# Designing a minibinder against a Bacillales restriction endonuclease

A phenylalanine, paired with a neighboring tyrosine on one helix, formed the aromatic center of the site examined here, with charged side chains around it. The target was a restriction endonuclease from Bacillales, possibly a single domain of it, and the binder was a 92-residue helical miniprotein. All structures and binding effects were computational predictions, with no experimental measurement behind them.

Target sequence: MVFRFFKKEDKEQQTHSTSLTHIFQPEGSAQTDAKLVQIIAHLDECKSNDFNYLVEKLVQRLGFDTQIIDGIHDSGIDIIGFQQQKKVLAVQCKAWNPKRNTNPLDKKEVLAFKGKTMSDGYENSLFVTTHYFTKPALDEASDNFFLIDRRILHDLLATYFPKEFSEAFYYETLKELKACPTCQKGKLIRLYSKNKRTYYTLCERCQGYHPCS

Starting binder: MEDEIKELFEEMEKYSRKMFKLEKEIRKSKGDKEKQKEKYDELYKYFVKFNKVAFKLYRSADQFDSDDLLSRFIILYLEQYRGFEKMEKLVS

Predicted starting complex, target first:
Amino acid sequence: MVFRFFKKEDKEQQTHSTSLTHIFQPEGSAQTDAKLVQIIAHLDECKSNDFNYLVEKLVQRLGFDTQIIDGIHDSGIDIIGFQQQKKVLAVQCKAWNPKRNTNPLDKKEVLAFKGKTMSDGYENSLFVTTHYFTKPALDEASDNFFLIDRRILHDLLATYFPKEFSEAFYYETLKELKACPTCQKGKLIRLYSKNKRTYYTLCERCQGYHPCS
Amino acid sequence: MEDEIKELFEEMEKYSRKMFKLEKEIRKSKGDKEKQKEKYDELYKYFVKFNKVAFKLYRSADQFDSDDLLSRFIILYLEQYRGFEKMEKLVS
Repeated sequence: MVFRFFKKEDKEQQTHSTSLTHIFQPEGSAQTDAKLVQIIAHLDECKSNDFNYLVEKLVQRLGFDTQIIDGIHDSGIDIIGFQQQKKVLAVQCKAWNPKRNTNPLDKKEVLAFKGKTMSDGYENSLFVTTHYFTKPALDEASDNFFLIDRRILHDLLATYFPKEFSEAFYYETLKELKACPTCQKGKLIRLYSKNKRTYYTLCERCQGYHPCS
Repeated sequence: MEDEIKELFEEMEKYSRKMFKLEKEIRKSKGDKEKQKEKYDELYKYFVKFNKVAFKLYRSADQFDSDDLLSRFIILYLEQYRGFEKMEKLVS
């Protein structure tokens, strides 16, 4: 199963990264998903429905057919993954903002989901968050129960959605900058000229020079 | 500047140089679709590595010791994003 690279010891087990490359060839010419770009750009503030969309796309990229579950009726499972029309993966998604909620997800949260997925007989289970897990929660990870925290999630997005990740990063980085008055498409970046010992402004798109006044 | 930030910048620049070389090879291989695809697949791998380093640097951006360093980061990132986009269109 391709989920071994989700374990905390991924640096020591490079073979499953190679296996993913063989199974899931990078989609270098695929069209960008504008909805995914917006979700990644505002990941800390995203709503549960948007986070479920993002995680579903990631799970699909990993080779599963998917179904999003109405969270009201099956506590703890947000997405089901299928292989060959068989239910094989249960996924729980928690979009928690680390700046608003400073407490990581604890062992209680993780065990509730783990117990549910074991009782239901899923081969593999995946808990995904935009936050972190406590050490006791992380200790519950196993060969078929995977915990994806904020750091691992960002690595997966950069790996499997590099165009969307880059565009979201561009949007987030430049959104507060002033628009170029000449081309009206680029943003003005303030730079220091070592030769002239002064600042100037350059449009990042059209390369037009704009003196700082 | 922290040694980690300097190392990440050097790594980002290394990937940028590798990507730029591959972009040249893709342009020189016009008319050879198989070779262009091989070089694009390699370029894509470095684009992924570049993005990971760029994100790590961005998360540390509040530790940058000058506006000049931040501006250099943004320009390097944008040049590579646009260079990659051009190659994707060229190959597709």

Each variant was made from the current lead, the best design up to that point, and compared with it.

## Phe84→Trp

The starting binder could not be placed reliably on the target, so Phe84, in its third helix, had no known partner. Replacing it with tryptophan was predicted to leave binding about the same. The larger ring rested against the target's Lys163 without evident benefit, and the replacement was not kept.

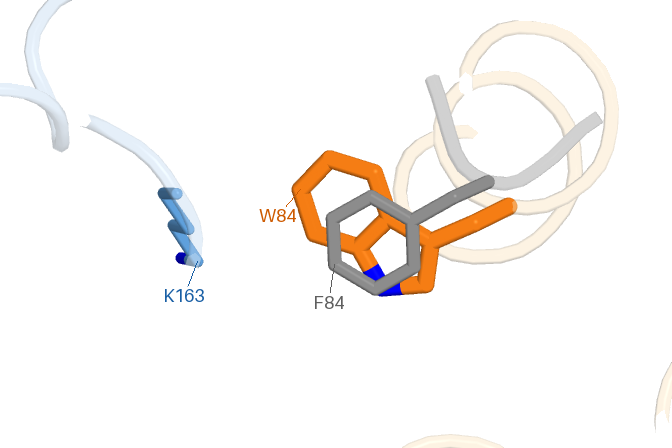
Phe84→Trp beside the target's Lys163, with the old side chain in gray, the new one in orange and target residues in blue. Here and below, any dashes link polar atoms that lie close in one sampled model; the description keeps to bonds found in a majority of the models.

## Tyr44→Ser and Asn51→Ala

Two residues in the binder's second helix, neither with assignable contacts, were shortened together. The pair was predicted to diminish binding and was dropped. Placement remained uncertain, so contacts offered no explanation, and neither replacement could be singled out.

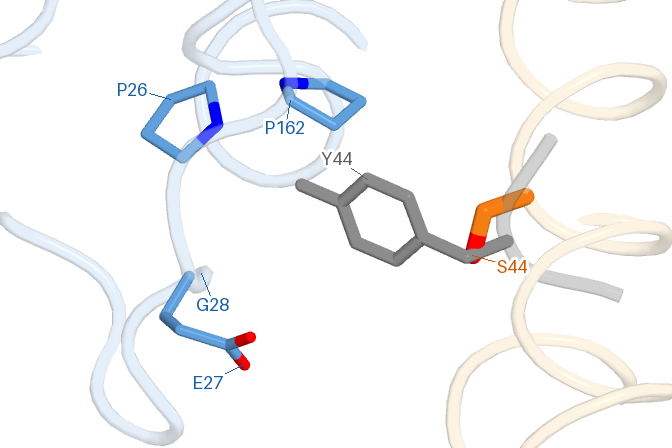
Tyr44→Ser with the target's Pro26, Glu27, Gly28 and Pro162.

## Tyr44→Lys and Asp68→Glu

This variant put a positive charge in the binder's second helix and lengthened an acidic side chain in the third. Neither original residue had a known partner. The combination was predicted to destabilize the complex, and the starting design remained the current lead. With the binder still lacking a settled position, the cause was unclear.

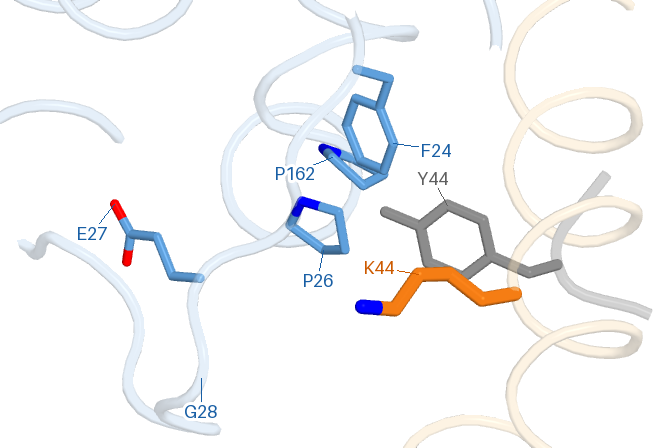
Tyr44→Lys with the target's Phe24, Pro26, Glu27, Gly28 and Pro162.

## Tyr77→Phe and Leu78→Arg

These neighbors in the binder's third helix also had no established contacts. One lost its hydroxyl, while the other became long and positively charged. Together they were predicted to boost binding, and the variant became the current lead.

The binder now had a defined position. Its Phe77 lay against the target's Ser166, Phe169 and Tyr170. Its Arg78 touched the target's Tyr170 and formed a salt bridge with Glu204, though it also approached the like-charged Arg205. A nonpolar ring probably suited the aromatic patch, and arginine could reach across it to an acid, but the separate contributions were not tested.

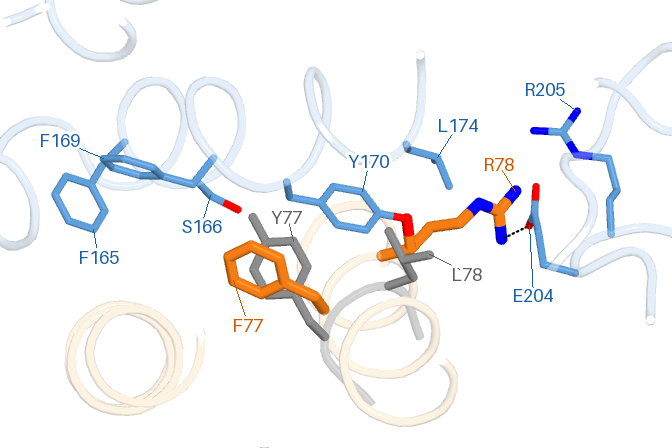
Tyr77→Phe and Leu78→Arg with the target's Phe165, Ser166, Phe169, Tyr170, Glu204 and Arg205.

## Met12→Phe

Met12, in the binder's first helix, had no consistent contact with the target. An aromatic ring there made little difference to predicted binding and was not retained. The binder shifted, but Phe12 also stayed clear of the target, which probably explained the neutral result.

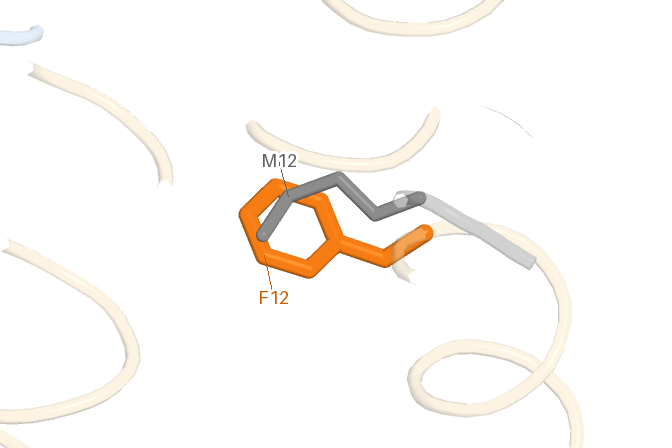
Met12→Phe, with no target residue close enough to be drawn.

## Asp41→Trp

The binder's Asp41, in the second helix, only grazed the target's Gln25. With tryptophan in its place, the complex was predicted to be about as stable, and the current lead stood. Trp41 met the target's Thr21, Phe24 and Pro26, and the binder's Phe73 picked up the target's Phe169. Why this extra packing brought no gain was not apparent.

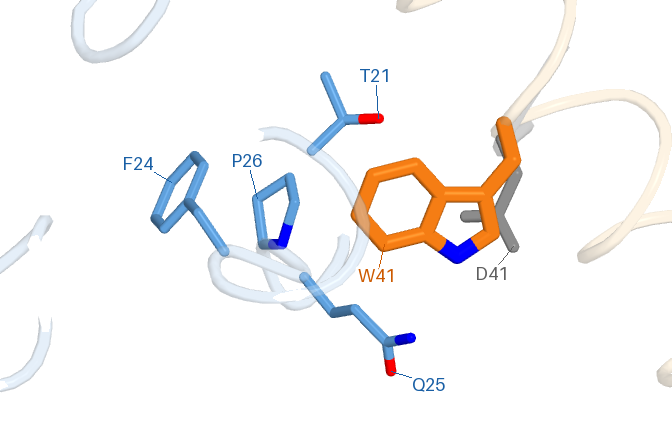
Asp41→Trp with the target's Thr21, Phe24, Gln25 and Pro26.

## Asp68→Met

Asp68, early in the binder's third helix, brushed the target's Tyr192. Exchanging it for methionine was predicted to stabilize the complex, and this replacement was carried forward.

Met68 settled against Arg190, Leu191 and Tyr199 on the target's strands. A flexible, uncharged chain likely fitted the leucine, the ring and the arginine's hydrocarbon stem better than a carboxylate did. The binder also moved: its Arg72 and Ile74 reached the target's Phe6 and Phe24, respectively, and its Arg78 hydrogen-bonded to the backbone of the target's Ile23. The binder's Tyr44 left the target's Pro26.

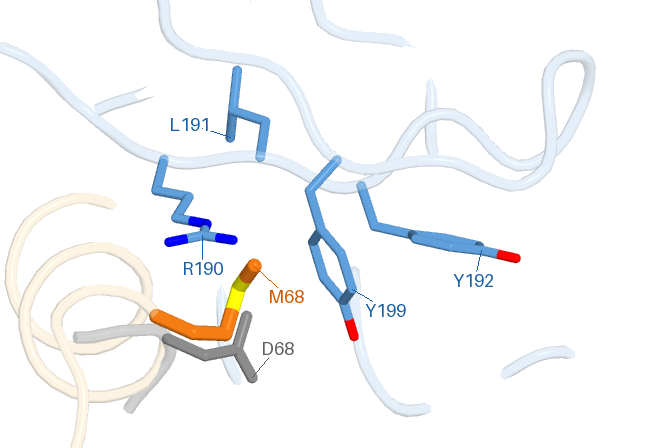
Asp68→Met, with the old binder laid onto the new pose, beside the target's Arg190, Leu191, Tyr192 and Tyr199.

## Arg82→Ser

Arg82, in the binder's third helix, hydrogen-bonded to the backbone of the target's Ile23 and Gln25 and leaned on Ile23 and Glu27. Shortening it to serine was predicted to diminish binding, so arginine stayed. Ser82 had no lasting contact with the target. The lost backbone bonds probably outweighed relief of a repulsion between the binder's Glu85 and the target's Glu27.

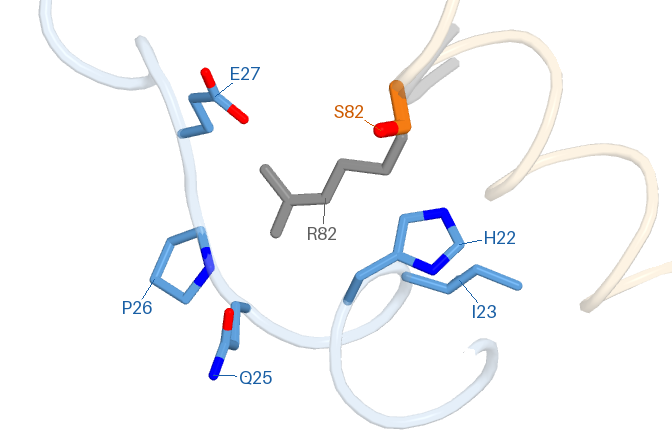
Arg82→Ser with the target's His22, Ile23, Gln25, Pro26 and Glu27.

## Arg59→Glu

Arg59, in the binder's second helix, had no regular partner on the target. Reversing its charge was predicted to destabilize the complex severely, and the variant was discarded.

Glu59 found no partner either, but the binder shifted. Its Phe47 gained the target's Ser166, while its Met68 lost the target's Arg190 and its Leu70 lost Glu176 and Leu177. Direct contacts at position 59 did not explain this, although longer-range repulsion from the target's acidic residues may have contributed.

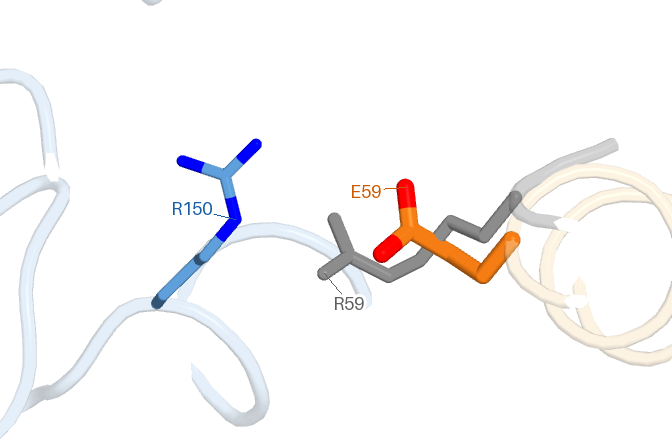
Arg59→Glu near the target's Arg150.

## Arg82→Gln

The binder's Arg82, bonded to the target backbone at Ile23 and Gln25, was next replaced by glutamine, which is polar and longer than serine. Binding was again predicted to diminish, and the current lead was unchanged.

Gln82 touched the target's Ile23 but made neither hydrogen bond. The binder's Arg78 took over from its Ile74 against the target's Phe24, and its Glu79 lost the target's Ile23. Both replacements at position 82 suggested that arginine's reach and hydrogen-bond donors were needed.

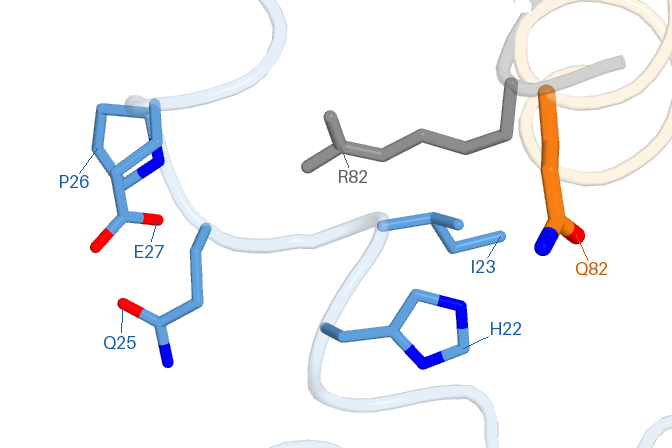
Arg82→Gln with the target's His22, Ile23, Gln25, Pro26 and Glu27.

## Arg17→Met and Phe47→Ala

Arg17, in the binder's first helix, made no persistent target contact, whereas Phe47, in the second, covered the target's Pro162 and Lys163. The double replacement was predicted to diminish binding sharply and was set aside. The binder could no longer be placed reliably. Removal of the ring was the more obvious suspect, but an effect of Met17 could not be excluded.

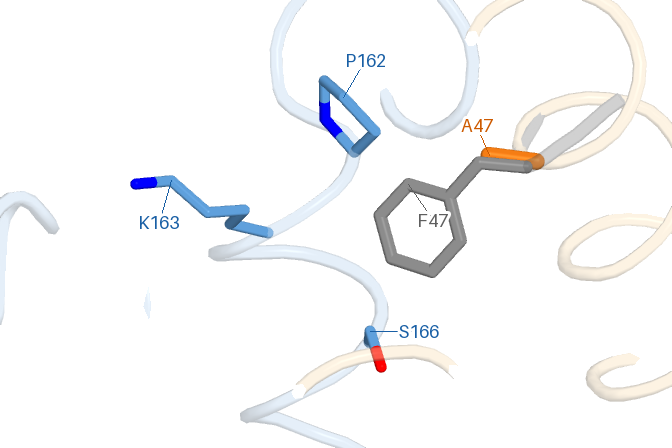
Phe47→Ala, with the variant laid onto the earlier design's pose, beside the target's Pro162, Lys163 and Ser166.

## Met68→Glu and Glu88→Arg

Near opposite ends of the binder's third helix, Met68 nestled against the target's Arg190, Leu191 and Tyr199, and Glu88 formed a salt bridge with the target's Lys163. Replacing both was predicted to destabilize the complex greatly, so neither change was kept.

No dependable binding position remained. Glu68 would return a charge to a largely nonpolar contact, and Arg88 would face a lysine of like charge. Either or both could have been responsible.

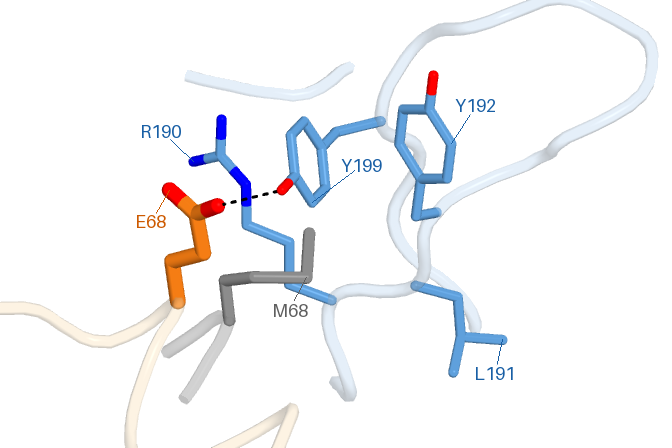
Met68→Glu with the target's Arg190, Leu191, Tyr192 and Tyr199.

## Tyr44→Lys

In the current lead, the binder's Tyr44 hydrogen-bonded to the backbone of the target's Thr159 and lay against Pro162. Lysine, introduced alone this time, was predicted to boost binding substantially, and the variant became the current lead.

Lys44 itself hardly reached the target's Pro162, but the binder resettled. Its Arg59 formed a salt bridge with the target's Glu172, its Asp67 met Leu177, and its Phe73 moved from Thr173 to Phe169. Its Ile74 and Phe77 gave up the target's Leu174 and Ser166, respectively. Losing the ring may have allowed a better overall fit. Any such benefit apparently depended on context, since the earlier serine and lysine variants had fared worse, both made on the starting design with a second replacement.

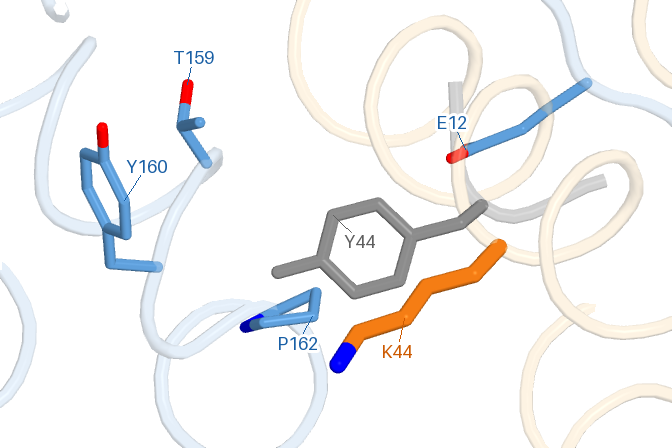
Tyr44→Lys with the target's Glu12, Thr159, Tyr160 and Pro162.

## Arg59→Glu with Lys44 in place

The binder's Arg59 now paired with the target's Glu172, while also lying near the positive Arg150. A large drop in binding was predicted for the charge reversal, and arginine was retained.

Glu59 held no stable contact, and the binder moved. Its Asp67, Met68 and Phe77 lost the target's Leu177, Leu191 and Thr173, respectively, while some contacts of the previous pose returned. The broken salt bridge probably mattered, but the same replacement had been costly without that bridge, suggesting a broader intolerance of negative charge here.

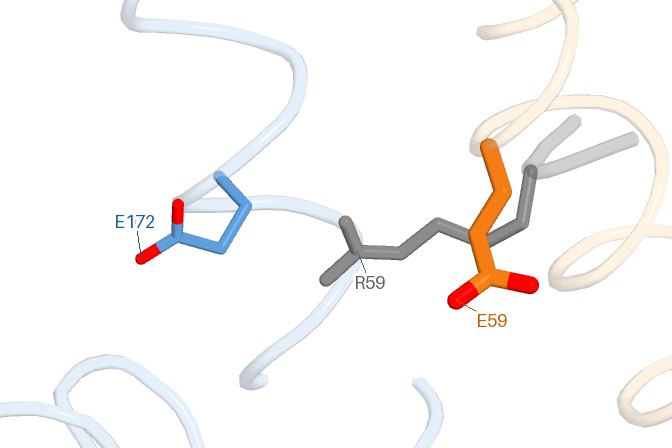
Arg59→Glu beside the target's Glu172.

## Lys56→Arg

Lys56, in the binder's second helix, did not consistently touch the target. Arginine left the predicted stability essentially unchanged and was not adopted. It preserved the charge and likewise made no lasting contact, so there was probably little to gain or lose.

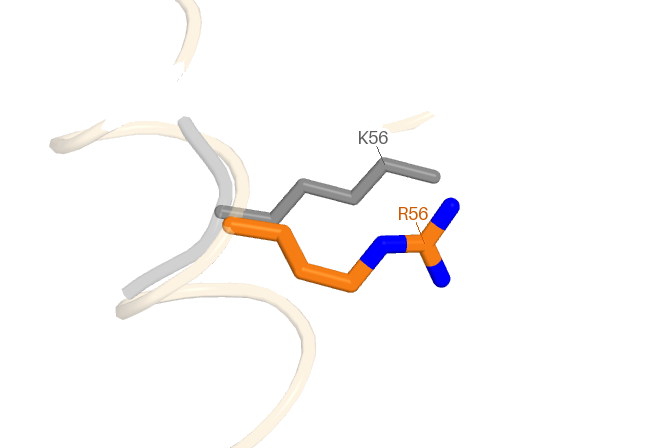
Lys56→Arg, with no target residue near enough to be shown.

## The resulting design

The best design overall carried Tyr44→Lys, Asp68→Met, Tyr77→Phe and Leu78→Arg. It was predicted to bind far better than the starting binder, through a confidently modelled interface.

Final binder: MEDEIKELFEEMEKYSRKMFKLEKEIRKSKGDKEKQKEKYDELKKYFVKFNKVAFKLYRSADQFDSDMLLSRFIILFREQYRGFEKMEKLVS

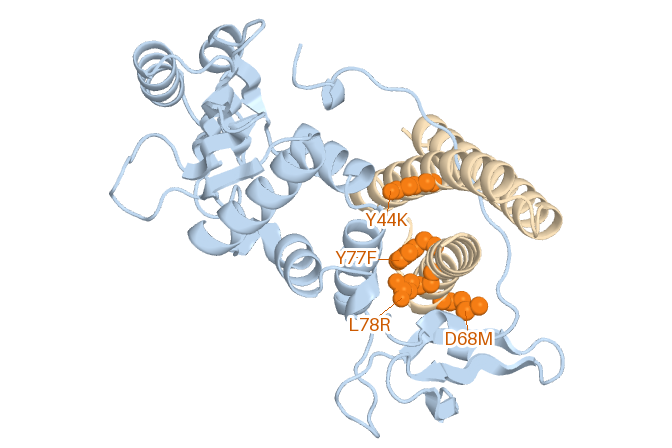
The whole final complex, with the target in pale blue, the binder in pale orange and side chains that differ from the start as orange spheres.

## What the predictions favored

The predictions favored a nonpolar core built from the binder's second and third helices. Aromatic side chains at binder positions 55, 58, 73 and 77 surrounded the target's Phe169, and the binder's Ile74 covered the target's Tyr170, Thr173 and Leu177. Most of these positions were never varied, so their roles were inferred from the model. On the flanks, the favored design had a flexible hydrophobic chain at binder position 68 against the target's strands and a ring at 47 over the target's Pro162 and Lys163.

Around that core, long charged side chains were favored. The binder's Arg82 reached the backbone of the target's His22, Ile23 and Gln25. Its Arg59, Arg78, Lys52 and Glu88 paired with the target's Glu172, Glu167, Asp155 and Lys163, respectively. At binder position 44, lysine was preferred to tyrosine once the binder had a defined pose.

The clearest things to avoid were an acid at binder position 59 or 68 and a shorter, neutral side chain at 82. Removing the ring at 47 and reversing the charge at 88 also looked risky, though neither was tested alone. Added bulk at 12, 41 or 84 brought no predicted gain.